# Nanobody design against toxin HicA

Target, toxin HicA from the Microgenomates group: MTRLPSLKPRQILKILKKKGFKEVKQVGSHMHLYHPISRLRTSVPMHNKDLKRKTLASILRQANLRVEELRR

Starting nanobody, numbered sequentially rather than by an antibody scheme: QVQLVESGGGSVQAGGSLRLSCAASGSTLPIFYMGWYRQAPGKQRELVAAIASGGSAYYADFVKGRFTISRDNAKNTVYLQMNSLKPEDTAVYYCKADLSDVVTYDDEYDYWGQGTQVTVSS

A model of the two together, with the target as the first chain:
Amino acid sequence: MTRLPSLKPRQILKILKKKGFKEVKQVGSHMHLYHPISRLRTSVPMHNKDLKRKTLASILRQANLRVEELRR
Amino acid sequence: QVQLVESGGGSVQAGGSLRLSCAASGSTLPIFYMGWYRQAPGKQRELVAAIASGGSAYYADFVKGRFTISRDNAKNTVYLQMNSLKPEDTAVYYCKADLSDVVTYDDEYDYWGQGTQVTVSS
């Protein structure tokens, strides 16, 4: 089921930081994040356009987040 | 070569409890991270809980206070107390250990156990 909202990179970065992820470094066009307790890792493309659905789904999977958690 | 041995799995009725254990052996280095993942048939492996050597713990939202992770650093053993079990908790549970004391994006120091089956009947 793909009921993903449209989010920009800035919006998913804010959600990830609220969930405890820290920005580590930028590699190319991607910001890499790491959760210091869970040791989960994800990366976010740094542009101003809406994230593609597959890209957002990948970020959520890597961050162990379900779609419902995007709302708070 | 680090080896992880899980135990404590089994079958239980919904609402019941199980306590998983994972003992790590063979490491000459401190183990800075231990955690539990699970994988149900046809699903991706997902992180359930993790604990750092200092005792800070992470829990996935889907456990909602039902599970408690703890560790005994002297024995290099991590525990997962699972209470109020639901049929959707049915999965193979895997122990993971990470010997790295710093943030990395490489999995070079990750070690996994063989898994222990947890089955929750309604």
């Amino acid at each position: 089921m793909t009921r993903l909202p449209s989010l920009k990179p800035r919006q998913i970065l804010k959600i990830l930081k609220k969930k405890g992820f820290k920005e580590v470094k930028q590699v190319g066009s991607h910001m890499h994040l790491y959760h210091p307790i869970s040791r989960l890792r994800t990366s976010v493309p740094m542009h101003n356009k809406d994230l593609k659905r597959k890209t957002l789904a990948s970020i959520l999977r890597q961050a162990n987040l379900r779609v419902e958690e995007l709302r708070r | 070569q680090v080896q992880l041995v899980e135990s404590g799995g089994g079958s239980v009725q919904a609402g019941g409890s199980l306590r998983l254990s994972c003992a790590a052996s063979g490491s000459t280095l401190p183990i800075f991270y231990m955690g539990w993942y699970r994988q149900a048939p046809g699903k991706q492996r997902e992180l359930v809980a993790a604990i750092a050597s200092g005792g800070s713990a992470y829990y996935a939202d889907f456990v909602k206070g039902r599970f408690t992770i703890s560790r005994d650093n002297a024995k290099n053993t991590v525990y997962l107390q699972m209470n109020s079990l639901k049929p959707e908790d049915t999965a193979v549970y895997y122990c993971k250990a990470d010997l790295s004391d710093v943030v990395t994006y490489d999995d070079e120091y990750d070690y996994w156990g063989q898994g222990t089956q947890v089955t929750v009947s309604s």

Nothing here was measured: all structures and effects on binding are model predictions.

## 1. S56G+D98R

S56G+D98R is predicted to diminish binding. In the starting design, S56 in CDR2 rests against target I37, and D98 in CDR3 forms a salt bridge with target R39. The mutant cannot be placed reliably, so its contacts are unknown. Arginine would turn an attractive charge pair into a repulsive one, a plausible cause, but the loss of the serine side chain may also matter.

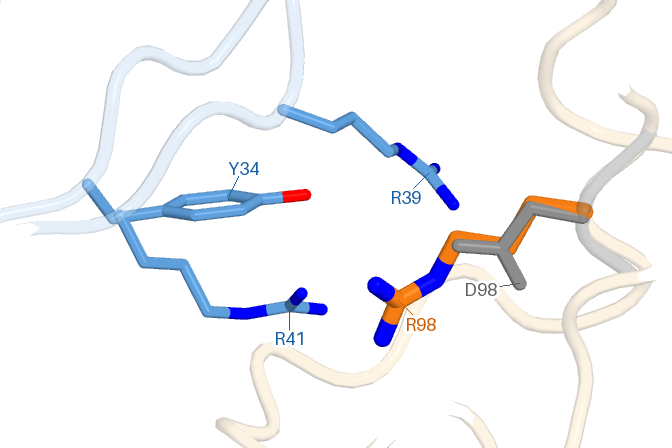
D98R overlaid on the earlier pose near target Y34, R39 and R41, with the old side chain gray, the new one orange and target residues blue. The close-ups each come from a single predicted structure, whose polar contacts are dashed; some don't hold up in repeat predictions, and the text doesn't count them.

## 2. F32N+S56Y

This mutant, F32N+S56Y, ranks lower than the starting design. F32 in CDR1 only grazes target R39, while S56 meets I37 in a target loop. Tyrosine may be too bulky there, or removing the phenylalanine may unsettle CDR1. The modelled pose is too uncertain to distinguish these possibilities.

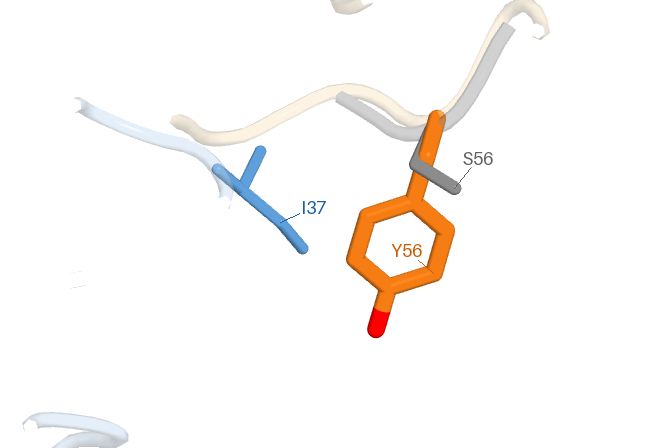
S56Y overlaid on the earlier pose beside target I37.

## 3. Y58S

With Y58S, computed binding goes down. The CDR2 tyrosine lies against target I37 and S38 and hydrogen-bonds to target N64. No dependable pose emerges for the mutant. Serine keeps a hydroxyl but has neither the ring's surface nor its reach, which suggests that this site needs more than a small polar group.

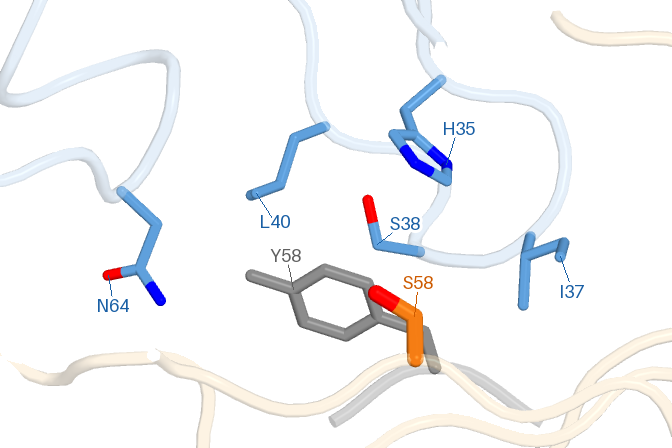
Y58S with target H35, I37, S38, L40 and N64.

## 4. A50D+Y105K

A50D+Y105K is predicted to be strongly deleterious. A50 in CDR2 sits at the edge of contact with target I37 and S38, and Y105 in CDR3 leans on target K25. The new arrangement is unresolved, and either change could be costly: aspartate brings a charge beside a hydrophobic isoleucine, while lysine puts a positive charge near another lysine.

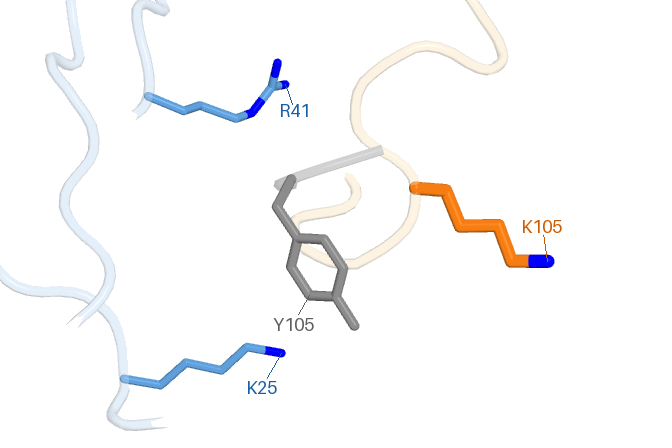
Y105K overlaid on the earlier pose near target K25 and R41.

## 5. S100T

S100T is predicted to be neutral, and the starting design remains the running best. Both serine and threonine at this CDR3 position make a backbone hydrogen bond with target R39. The extra methyl group seems to be accommodated without adding anything useful.

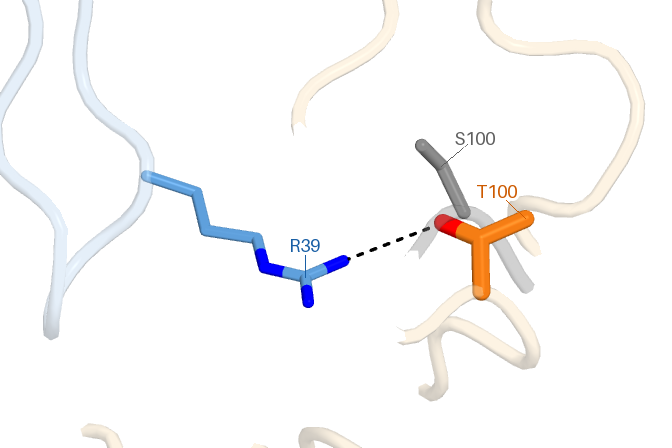
S100T beside target R39.

## 6. A50F

The single change A50F is predicted to destabilize the complex severely. Alanine only brushes target I37 and S38, and the phenylalanine mutant has no trustworthy pose. A large ring probably does not fit under this target loop. Light contact need not mean there is room to fill.

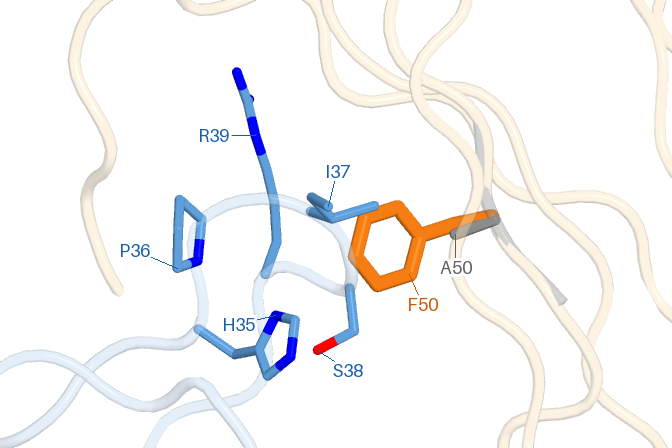
A50F overlaid on the earlier pose near target H35, P36, I37, S38 and R39.

## 7. Y58F+Y105H

Computed binding goes down for Y58F+Y105H. Phenylalanine keeps the ring that meets target I37 and S38, but lacks the hydroxyl that presumably bonds to target N64. Histidine offers target K25 a smaller, more polar ring than Y105 does. With the pose uncertain and the changes made together, neither can be singled out.

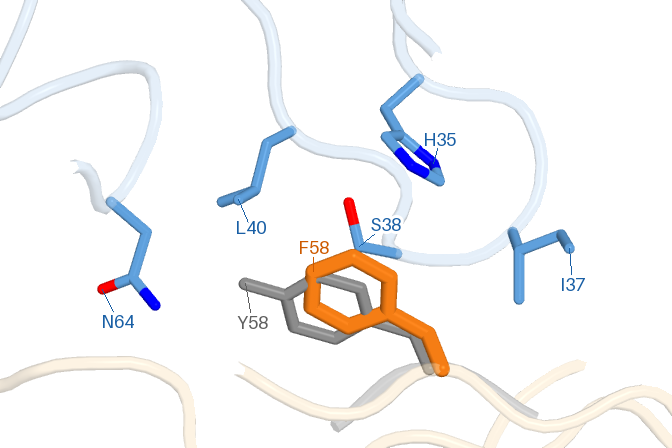
Y58F with target H35, I37, S38, L40 and N64.

## 8. Y33W+D106N

Y33W+D106N ranks lower than the running best. Y33 in CDR1 touches target S38 and R39 and hydrogen-bonds to the backbone of that serine. D106 in CDR3 has a backbone hydrogen bond with target R41. The mutant's contacts cannot be assigned. Tryptophan may fit poorly in the tyrosine's place, and asparagine removes a negative charge near the target arginine.

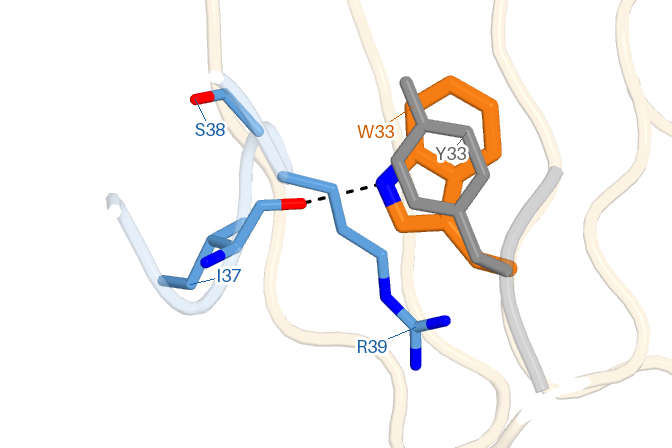
Y33W with target I37, S38 and R39.

## 9. S100G+V103I

The CDR3 pair S100G+V103I is predicted to diminish binding. Beforehand, S100 makes its backbone hydrogen bond with target R39, and V103 sits against target Y34. Afterward, the model does not settle on a pose. Glycine could loosen the loop, and the longer isoleucine could crowd the target ring, but this mutant does not separate the two effects.

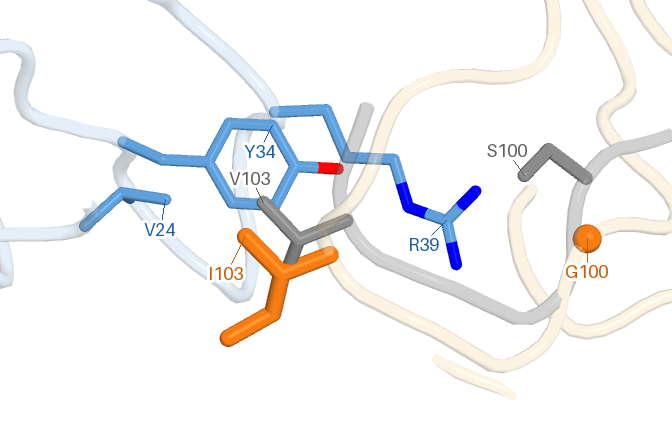
V103I and S100G with target V24, Y34 and R39.

## 10. A57Y+S100W

A57Y+S100W ranks far lower than the running best. A57 in CDR2 makes only glancing contact with target I37, and S100 bonds to target R39 through the backbone. Both changes replace small side chains with large aromatics, so crowding is a reasonable guess, although there is no reliable pose to confirm it.

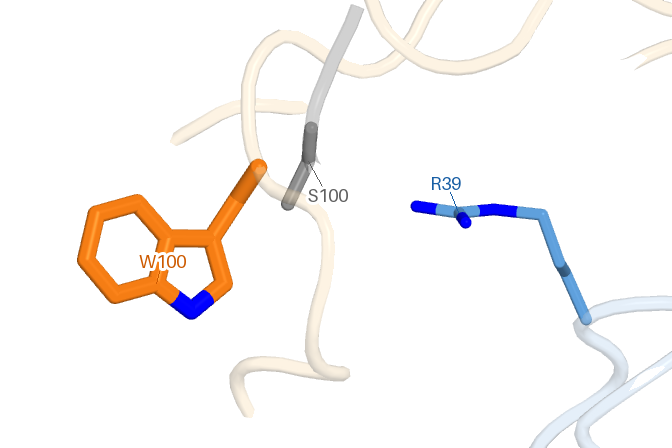
S100W beside target R39.

## 11. V102T+T104P

V102T+T104P is predicted to boost binding and becomes the running best. In CDR3, V102 only skims target Y34, and its threonine replacement has no persistent target contact. P104 keeps the backbone hydrogen bond that T104 makes with target R41 and adds close contact with target Y34 and R41. Proline may help by stiffening the loop against these strand residues, though the gain belongs to the pair.

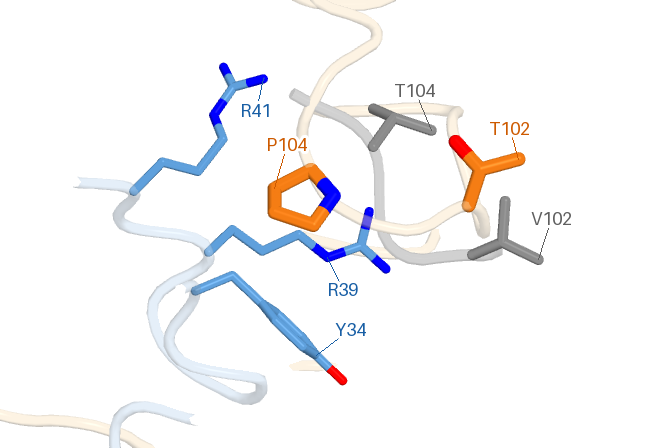
T104P and V102T with target Y34, R39 and R41.

## 12. Y58N+Y105W

On this new background, Y58N+Y105W is predicted to destabilize the complex sharply. Y58 still touches target I37 and S38 and bonds to target N64, while Y105 now lies against target V24 as well as K25. The mutant's placement is unreliable. Asparagine, like serine earlier, gives up the ring at position 58, and tryptophan may be too large at 105.

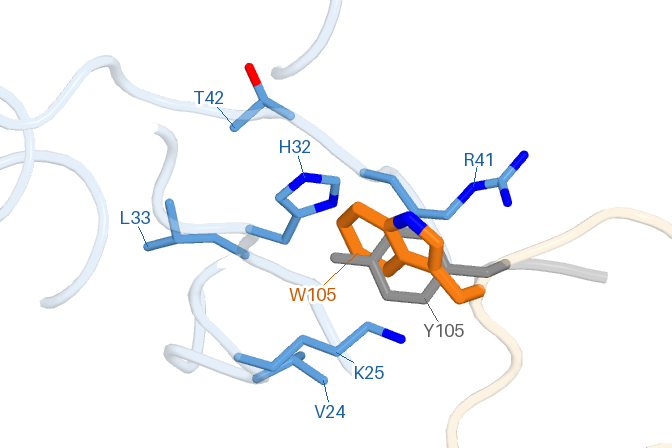
Y105W with target V24, K25, H32, L33, R41 and T42.

## 13. Y58H+Y105P

Y58H+Y105P is predicted to be strongly beneficial, and both changes join the running best. H58 keeps contact with target I37, gives up target S38 and N64, and instead touches and hydrogen-bonds to target H35. P105 leaves the tyrosine's partners, target V24 and K25, to lie against target Y34, R39 and R41, with a backbone hydrogen bond to that last arginine.

The rest of the interface shifts too. Binder Y33 and A50 gain contact with target I37, framework L47 trades contact with target S38 for N64, and binder S100 loses its bond to target R39. A compact polar ring and a second consecutive proline may together let the nanobody seat more closely, but their separate contributions are unknown.

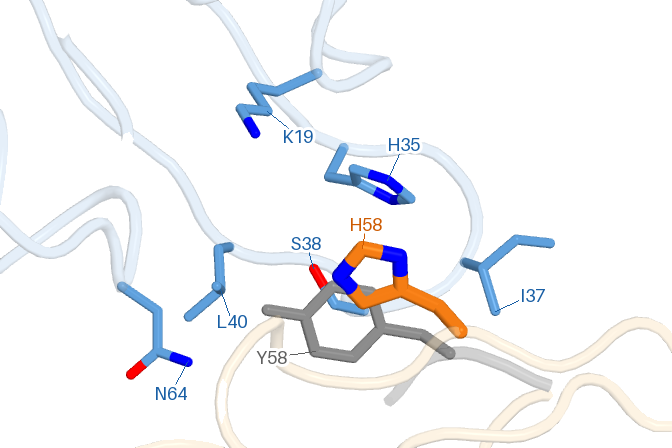
Y58H with target K19, H35, I37, S38, L40 and N64.

## 14. E108R

Computed binding goes up with E108R, which is carried forward. Neither glutamate nor arginine at this CDR3 position holds a lasting contact with the target, so the contacts do not explain the gain. An indirect effect on the shape of this acidic loop is possible.

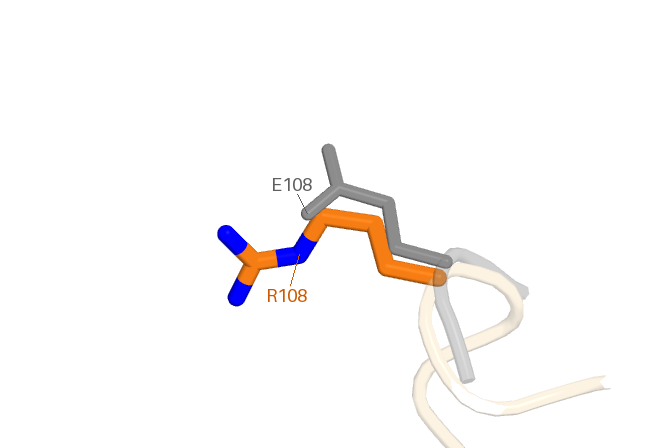
E108R, with no target residue close enough to be drawn.

## 15. D101S

D101S ranks far lower than the running best. The CDR3 aspartate has only marginal contact with target R39, and serine has no steady partner on the target. Elsewhere, binder A50 loses target I37 and S38, and binder T102 loses a backbone hydrogen bond it has by now formed with target R39. Binder D98 gains contact with that arginine. These wider shifts suggest that D101 supports the loop's shape or its attraction to a basic surface.

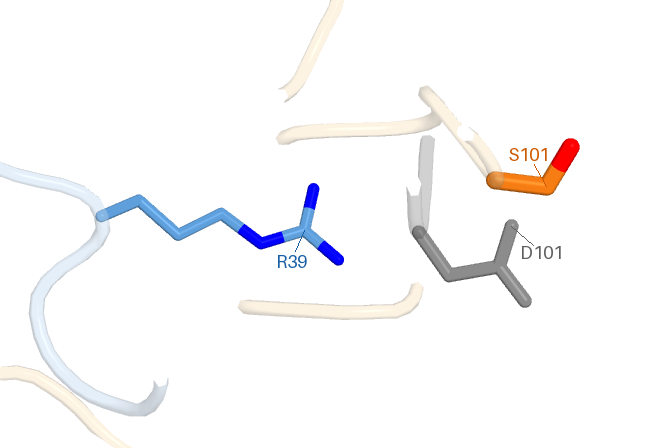
D101S beside target R39.

## 16. V103I

V103I, this time alone, is predicted to diminish binding greatly. Valine sits against target Y34, whereas the isoleucine mutant cannot be positioned with confidence. One added methylene appears to be too much for a close fit. This agrees with the direction of mutant 9, although the surrounding loop has since changed.

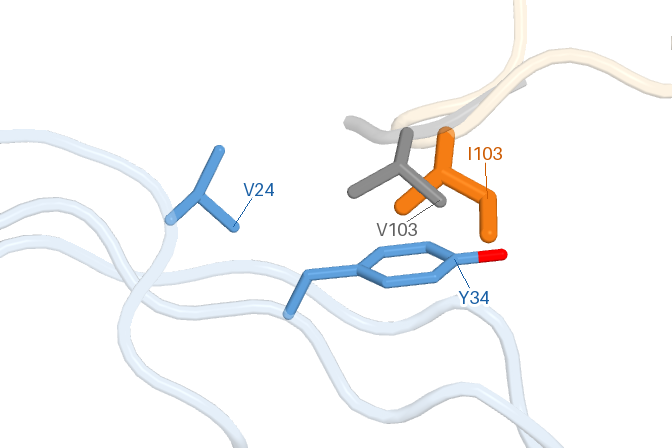
V103I with target V24 and Y34.

## The final design and what HicA favors

The best design overall is mutant 14, which carries Y58H+V102T+T104P+Y105P+E108R. It ranks far higher than the start, and its interface is predicted with confidence.

Final sequence: QVQLVESGGGSVQAGGSLRLSCAASGSTLPIFYMGWYRQAPGKQRELVAAIASGGSAHYADFVKGRFTISRDNAKNTVYLQMNSLKPEDTAVYYCKADLSDTVPPDDRYDYWGQGTQVTVSS

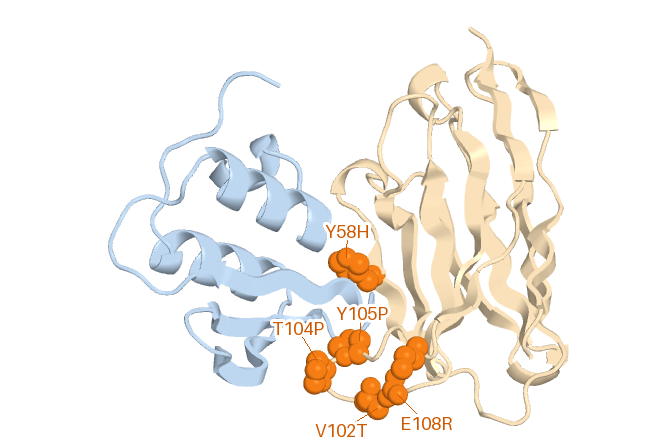
The final complex, with the target pale blue, the binder pale orange and side chains that differ from the start as orange spheres.

The predictions favor a compact, conformationally restrained CDR3 along the target's strands. Binder V103 meets target Y34, P104 now meets target V24, and P105 lies against target Y34, R39 and R41. Backbone hydrogen bonds link binder T102 to target R39 and binder P105 to target R41. Acidic side chains suit these arginines, with binder D98 pairing with the first and D107 with the second. Aspartate at 101 and arginine at 108 are also favored despite little or no direct contact.

Around target H35, I37 and S38, the predictions favor tyrosine at binder position 33, a small alanine at 50 and a hydrogen-bonding ring at 58, with histidine succeeding alongside P105. The framework also contributes: binder Q44 meets target R61, L47 meets target L40 and N64, and E46 and F62 engage target R66. Like charges remain close between binder R38 and target R66, and between binder D61 and target E69, but no mutant tests them.

The clearest changes to avoid, each predicted to be deleterious alone, are phenylalanine at binder position 50, serine at 58 or 101, and isoleucine at 103. Charge reversal at 98 and tryptophan at 33, 100 or 105 also look unfavorable, though that evidence comes only from paired changes.